Substitutions in a minibinder against a Hyphomicrobiales HIT family protein

The binder covered a surface of the target, a HIT family protein from Hyphomicrobiales, that ran from helices bearing hydrophobic and charged side chains to a histidine-bearing strand and its neighboring loops. The 72-residue minibinder met it mainly through its second helix and C-terminal end.

Target sequence: MEIPPHFHVVETAGWLVNHRMNSALPGYLMIGSKTDTTDLSDLSVNALAEFGPLLARAQSALKQELNAQRVYIGRYGHTPGYPIHFHVIPIYDWVEELFWKDARYRLLANFAEGPGETATDGAELTLFVWREFCERAIPPPITGPSVSEAIQLLRDTMVFPAL

Starting binder sequence: MSKKYKKLKKKNKKAEKKFKKLMKKVLKDFIKENPGASKKEIKKVKKLALKLYYSFVNALDLGLMDLSMSNY

In silico complex, binder last:
Amino acid sequence: MEIPPHFHVVETAGWLVNHRMNSALPGYLMIGSKTDTTDLSDLSVNALAEFGPLLARAQSALKQELNAQRVYIGRYGHTPGYPIHFHVIPIYDWVEELFWKDARYRLLANFAEGPGETATDGAELTLFVWREFCERAIPPPITGPSVSEAIQLLRDTMVFPAL
Amino acid sequence: MSKKYKKLKKKNKKAEKKFKKLMKKVLKDFIKENPGASKKEIKKVKKLALKLYYSFVNALDLGLMDLSMSNY
Repeated sequence: MEIPPHFHVVETAGWLVNHRMNSALPGYLMIGSKTDTTDLSDLSVNALAEFGPLLARAQSALKQELNAQRVYIGRYGHTPGYPIHFHVIPIYDWVEELFWKDARYRLLANFAEGPGETATDGAELTLFVWREFCERAIPPPITGPSVSEAIQLLRDTMVFPAL
Repeated sequence: MSKKYKKLKKKNKKAEKKFKKLMKKVLKDFIKENPGASKKEIKKVKKLALKLYYSFVNALDLGLMDLSMSNY
């Protein structure tokens, strides 16, 4: 796995935290295992012990430095050959404002009664972020720090392991 | 992007086109088979067809998204 160093945010013995290479959403982080395995049970005890504190620190940094309102955390994908990695997705107020304007979403409310407006559907918000900031050739305008500025802010916050 | 991702994206685009055409045909057939339908009733069918189209596209895109999220 080769991630250009300018995407790197912080590194531990077992993990690399990088900004997602194909996302224009500032602060979209990946936490990837350095072990070339696909099953969590194959990680060393040390790597597993590092993960929880590292994830908590990433979420806190996104909230404090980038003003993310919420942080979605997920493991996805079914492509063989990729090591374990987690998506850490910051949801900013301005992103959610764009989401609520878009008629393509809130399918649960349209067909089967789902959570109300105050209980945001994380699956639909994740799809929105993917479409608008990962797949779209020209993403919506960014409010606040750029991708490069977000990486630097997060490096400055996360450079010291708190573990 | 992986070769598998690009292939699925192309296949999905074709399926989306076919489904959009199907939704347009459903509306056209409704109007033809219900000549007494009001403008309000036709608008309801148009709205439902659009919701079905978005639902179909969203379902296909969830698969693409899941596959794309295997990458860093």

All structures and binding effects here came from computation, not measurement. Each step was built on and compared with the reference, meaning the best design up to that point. Substitutions were always in the binder.

Step 1. Met1Ile changed the binder's first residue, which only grazed target Asn22 and Glu135. Modeling suggested that it loosened binding relative to the reference, and it was dropped. The variant could not be placed reliably on the target, and the faint original contacts did not explain why.

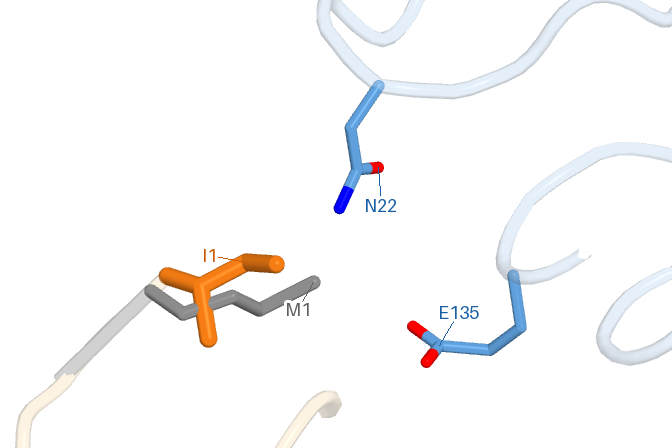
Met1Ile laid onto the earlier design's pose near target Asn22 and Glu135, with the old side chain gray, the new one orange and target residues blue. In every panel, a dashed line is a polar contact in that particular model; the text follows the consensus of the predictions, so the two can differ.

Step 2. Tyr54Asp and Leu64Trp replaced second-helix residues that rested on target Arg104 and Trp130, respectively. After both, the binder was predicted to show a large loss in affinity, and neither was kept. No dependable pose emerged. Lost aromatic packing or crowding by the new tryptophan could have been responsible.

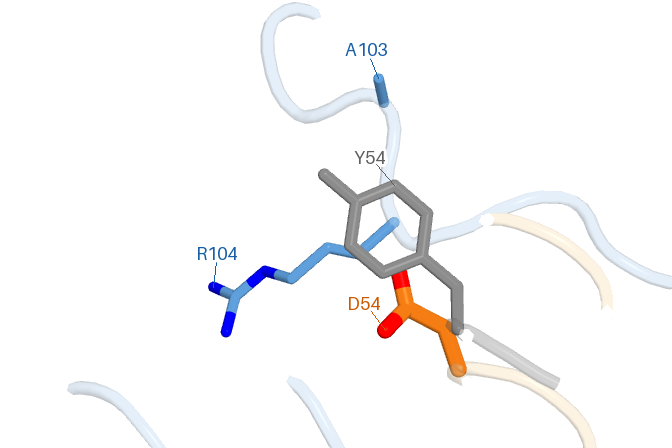
Tyr54Asp laid onto the earlier design's pose, with target Ala103 and Arg104.

Step 3. Asp66Glu and Ser68Glu lay late in the second helix. Asp66 had hydrogen-bonded to the backbone of target Gly77, and Ser68 to target Trp130 and, through its own backbone, Arg20. The binder bearing both was predicted to engage the target more tightly and became the reference. Glu66 lay against target Tyr76, while Glu68 kept the bond to target Trp130 and formed a salt bridge with Arg20. The longer side chains may have gained enough to offset repulsion from target Glu135, though their shares were not separable.

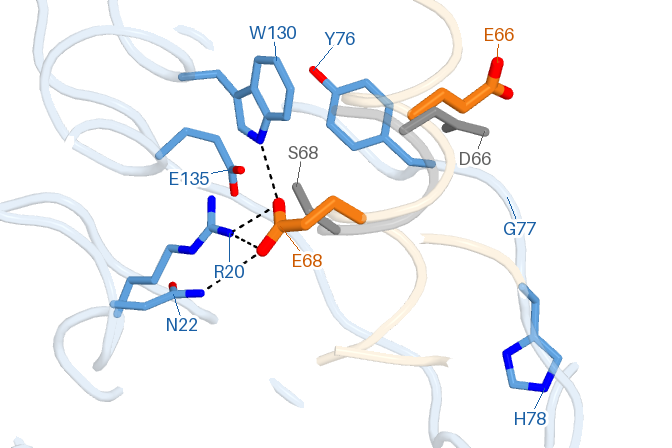
Ser68Glu and Asp66Glu among target Arg20, Tyr76, Gly77, Trp130 and Glu135.

Step 4. Asn71Glu altered the end of the second helix, where asparagine hydrogen-bonded to target Thr79 and touched Tyr82. The variant gained predicted affinity and was carried forward. Glu71 packed against both target residues without that hydrogen bond, and binder Glu66 reached target His78. The longer side chain probably fitted this target loop better.

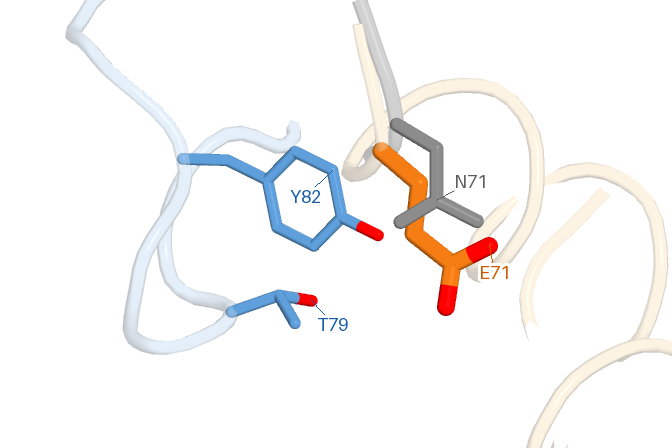
Asn71Glu beside target Thr79 and Tyr82.

Step 5. Leu64Ala shortened a residue lying on target Trp130, and Glu71Asn removed the glutamate against target Thr79 and Tyr82. Carrying both, the binder was expected to be weaker than the reference, which stood. Ala64 hardly reached the tryptophan, and Asn71 hydrogen-bonded to target Tyr82 but did not pack against Thr79. Undoing the previous step likely contributed, leaving the cost of alanine unknown.

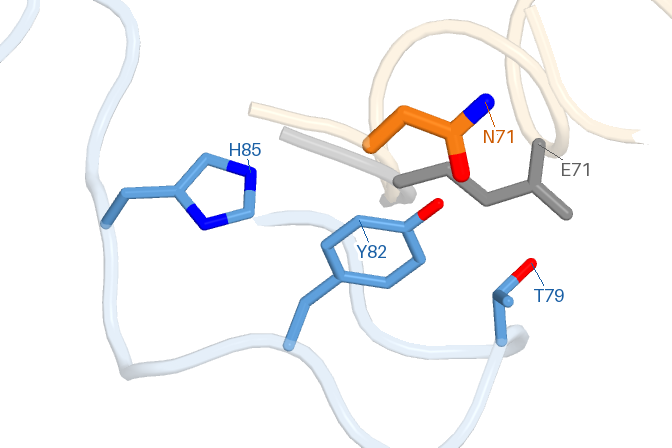
Glu71Asn with target Thr79, Tyr82 and His85.

Step 6. Met65Ile replaced a second-helix methionine nestled against target Thr126, Leu127 and Trp130. Modeling suggested that it greatly loosened binding, so methionine stayed. No bound arrangement could be assigned with confidence. Isoleucine, shorter and branched near the backbone, perhaps could not follow this surface as flexible methionine did.

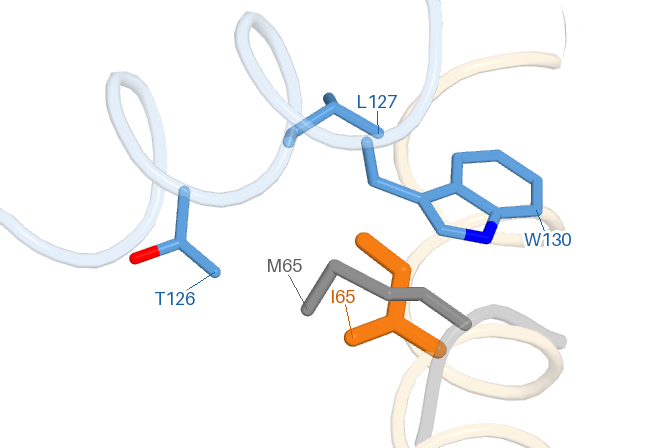
Met65Ile with target Thr126, Leu127 and Trp130.

Step 7. Lys51Ala trimmed a second-helix lysine that by then leaned on target Asn110. After this substitution, the binder showed a computed gain in affinity and became the reference. Ala51 only brushed target Leu107, but binder Lys47, Leu48 and Tyr54 picked up target Asn110, Phe111 and Ala103, respectively, while some other packing was lost. Removing the long side chain may have let the helix settle more favorably.

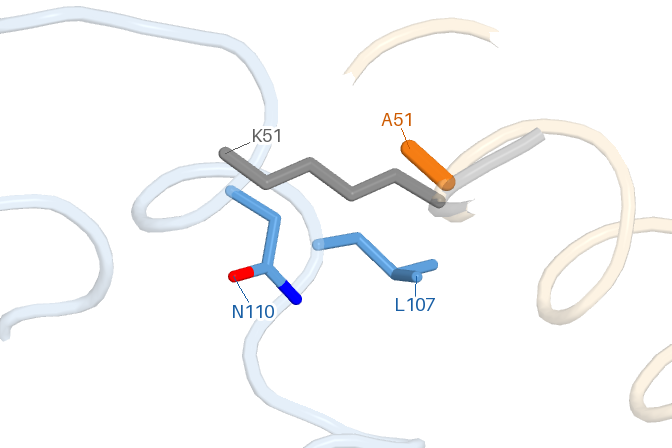
Lys51Ala near target Leu107 and Asn110.

Step 8. Asp61Tyr and Tyr72Asn came together. Asp61, in the second helix, touched target Trp130 and formed a salt bridge with Arg131, while the terminal Tyr72 lay against target Ile3, Met30 and His85 and hydrogen-bonded to Asn18. The binder bearing both was predicted to engage the target less tightly and was set aside. Tyr61 kept the packing without the salt bridge, and Asn72 made only glancing contacts. Either loss could have mattered.

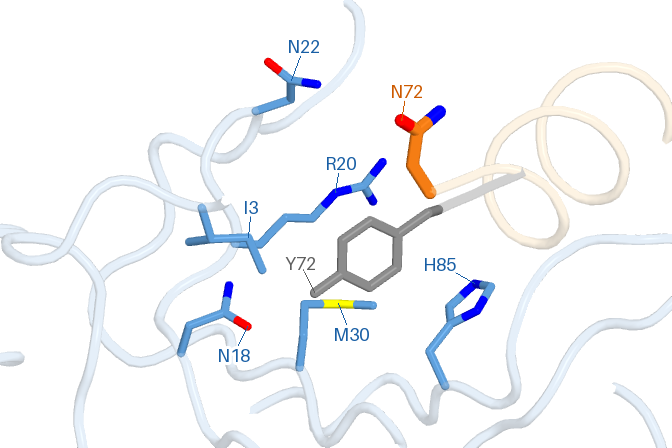
Tyr72Asn among target Ile3, Asn18, Met30 and His85.

Step 9. Asp61Leu alone replaced the same aspartate beside target Trp130 and Arg131. The variant lost predicted affinity and was not kept. Leucine touched both residues and target Leu127 too, but could not pair with the arginine's charge. The added hydrophobic contact apparently did not repay the missing salt bridge.

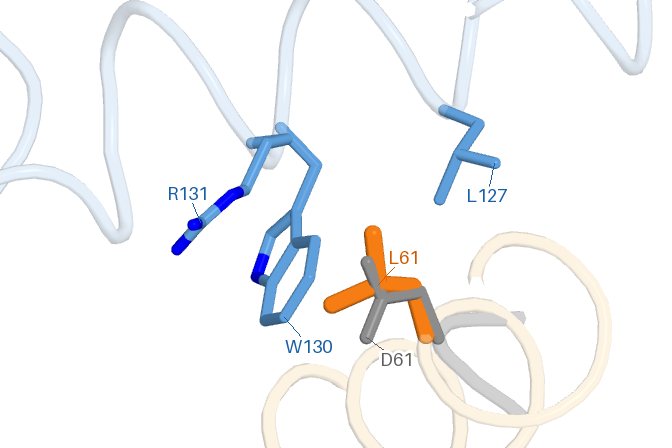
Asp61Leu with target Leu127, Trp130 and Arg131.

Step 10. Tyr5Asp removed a first-helix tyrosine that lay on target Trp130 and hydrogen-bonded to Glu135. Carrying it, the binder was expected to be far weaker than the reference, so tyrosine remained. The model found no trustworthy pose. Losing the ring while placing an acid near the target's glutamate was a plausible cause.

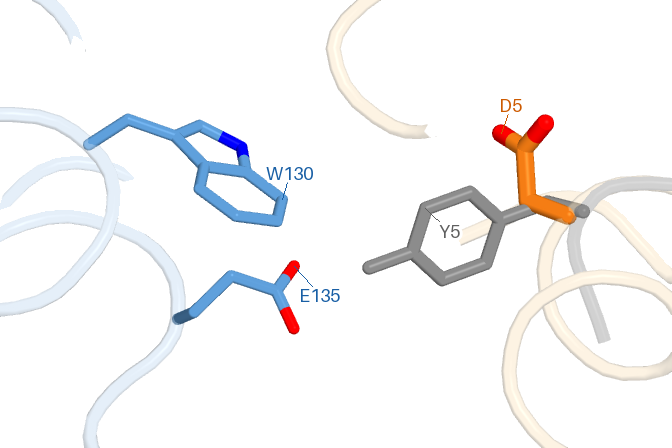
Tyr5Asp laid onto the earlier design's pose, with target Trp130 and Glu135.

Step 11. Lys47His and Glu66Leu changed second-helix residues that touched target Asn110 and Tyr76, respectively. The modeled complex suggested that the pair loosened binding, and both were dropped. His47 held no lasting contact, whereas Leu66 still met the tyrosine. Binder Leu62 also lost target Leu127, and binder Met69 lost target Trp130, so the helix may have shifted, through either substitution.

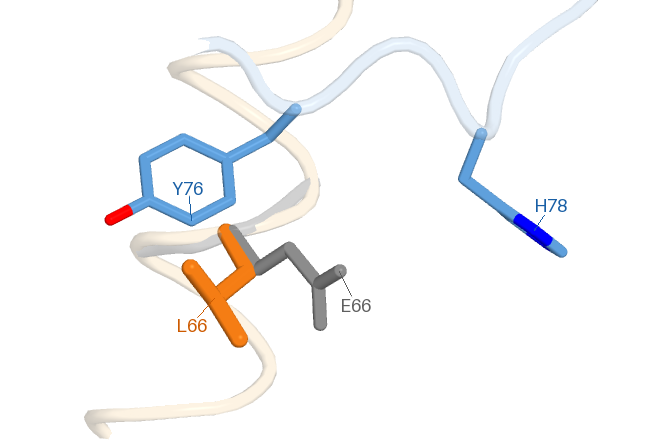
Glu66Leu beside target Tyr76 and His78.

Step 12. Met1His returned to the binder's first residue, then in faint contact with target Glu135. After it, the binder showed roughly the same computed affinity as the reference, which was retained. Histidine was just as peripheral, which probably explained the tolerance, although binder Lys9 lost its salt bridge to that glutamate.

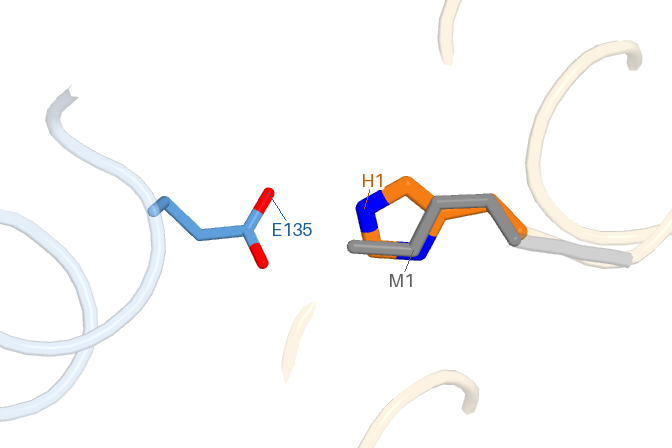
Met1His near target Glu135.

Step 13. Leu62Phe and Glu68Arg altered the second helix, where Leu62 touched target Leu127, and Glu68 bonded to target Arg20 and Trp130 while sitting close to Glu135. The binder bearing both was predicted to engage the target more tightly and became the reference. Phe62 spread across target Ala123, Glu124 and Leu127, and binder Tyr72 gained contacts with target Arg20 and Met21. Arg68 gave up both bonds and put a like charge near target Arg20. Broader packing and relief of acid-acid repulsion may have outweighed this, but neither substitution was tested alone.

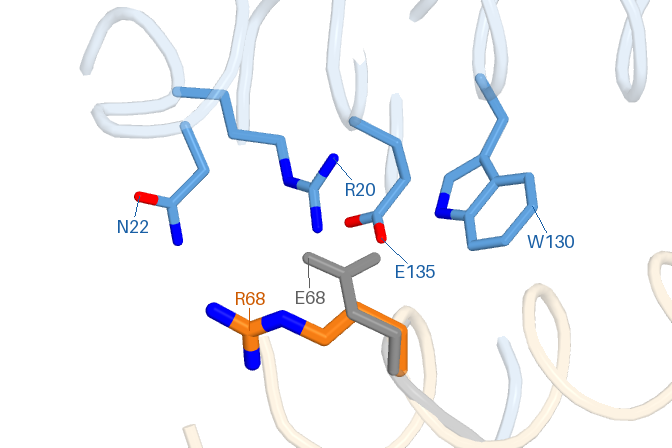
Glu68Arg among target Arg20, Asn22, Trp130 and Glu135.

Step 14. Tyr5Glu again replaced the tyrosine that met target Trp130 and Glu135. The variant lost predicted affinity and was discarded. Glu5 found no stable partner, and target Glu135 paired with binder Arg68 instead of Lys9. As with aspartate, an acid seemed a poor replacement for a ring that could both pack and donate a hydrogen bond.

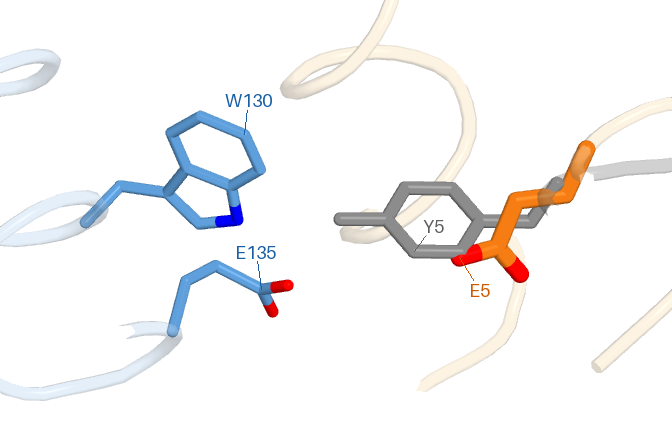
Tyr5Glu with target Trp130 and Glu135.

Step 15. Lys47Trp replaced the lysine resting on target Asn110. Carrying it, the binder was expected to be weaker than the reference, so lysine stayed. Trp47 met target Leu107 instead, as did binder Ala51 and Tyr54, while binder Asn58 lost a hydrogen bond to the backbone of target Arg104. The bulky ring may have drawn the helix into a poorer seating.

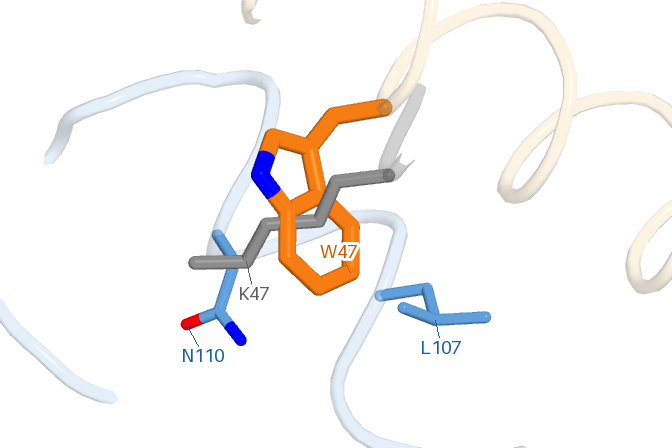
Lys47Trp near target Leu107 and Asn110.

Step 16. Leu64Lys put a charge where leucine lay against target Trp130. The modeled complex suggested essentially no change in binding, and the reference stood. Lysine still packed against the ring, its methylene groups presumably standing in for leucine.

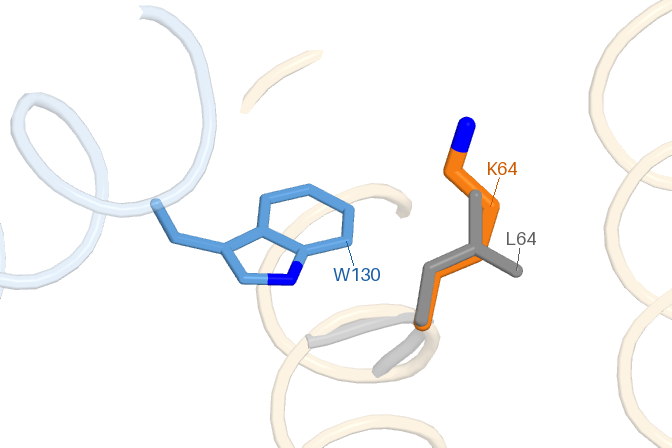
Leu64Lys beside target Trp130.

Step 17. Leu67Val shortened a second-helix residue that scarcely reached target Thr79. After it, the binder showed approximate parity in predicted affinity, and leucine was retained. Valine made equally little contact, suggesting that this side chain contributed little to the interface.

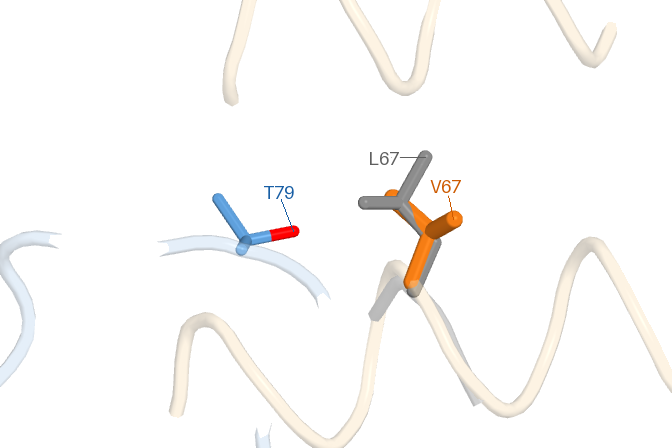
Leu67Val near target Thr79.

Step 18. Asp61Glu lengthened the acid that touched target Trp130 and paired with Arg131. The binder bearing it was predicted to engage the target less tightly than the reference, so aspartate stayed. Glutamate kept both the packing and the salt bridge, leaving the loss unexplained by contacts. The extra methylene might have strained the geometry.

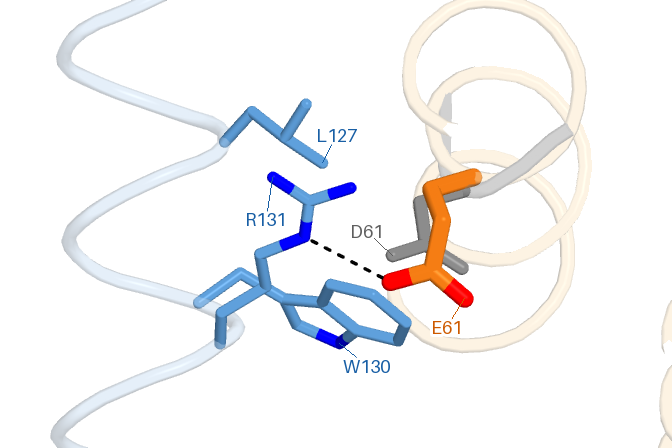
Asp61Glu with target Leu127, Trp130 and Arg131.

Step 19. Met69Leu and Ser70Phe lay near the end of the second helix. Met69 sat against target Tyr76, His87 and Trp130, its backbone bonded to His85 and His87, while Ser70 touched target Tyr76 and hydrogen-bonded to Thr79. The variant was predicted to lose affinity by a large margin and was dropped. Leu69 kept the backbone bonds but missed target Trp130, and Phe70 touched target Thr79 without a hydrogen bond. Shorter reach at one position, bulk at the other, or both could have been the cause.

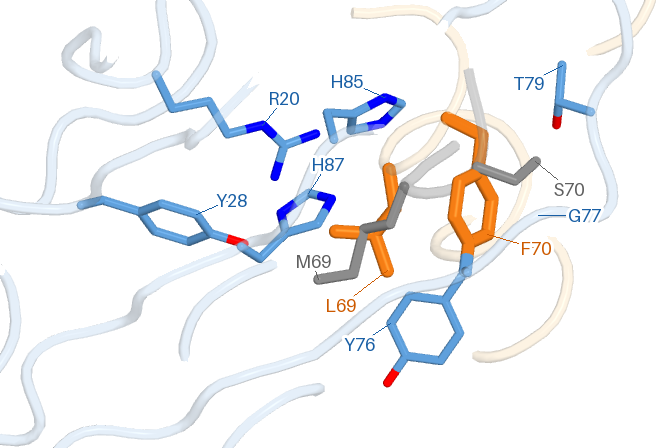
Met69Leu and Ser70Phe among target Tyr76, Thr79, His85 and His87.

The best design overall was the reference from step 13, which differed from the start by Lys51Ala, Leu62Phe, Asp66Glu, Ser68Arg and Asn71Glu. It was predicted to bind far more strongly than the starting design, and its interface was modeled with confidence.

Final binder sequence: MSKKYKKLKKKNKKAEKKFKKLMKKVLKDFIKENPGASKKEIKKVKKLALALYYSFVNALDFGLMELRMSEY

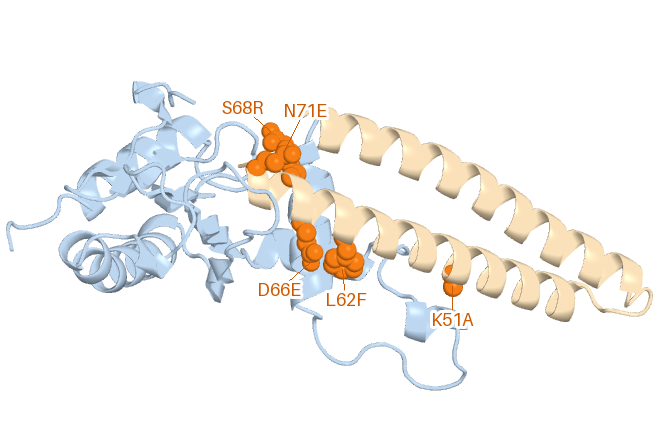
The whole final complex, with the target pale blue, the binder pale orange and side chains that differ from the start as orange spheres.

The predictions favored a binder that surrounded target Leu127 and Trp130 with aromatic and flexible hydrophobic side chains: tyrosine at binder position 5, methionine at 65 and, on the evidence of a paired substitution, phenylalanine at 62. Opposite target Arg131 they favored aspartate at 61, even over glutamate. They also preferred a small alanine to lysine at 51, lysine at 47 beside target Asn110, and glutamate at 71 against target Thr79 and Tyr82. Support for binder Tyr54, Glu66, Arg68, Met69, Ser70 and Tyr72 came only from paired substitutions and was less certain.

Histidine at binder position 1, lysine at 64 and valine at 67 were tolerated. The predictions argued against acids at 5, isoleucine at 1 or 65, tryptophan at 47, and removing or lengthening the acid at 61.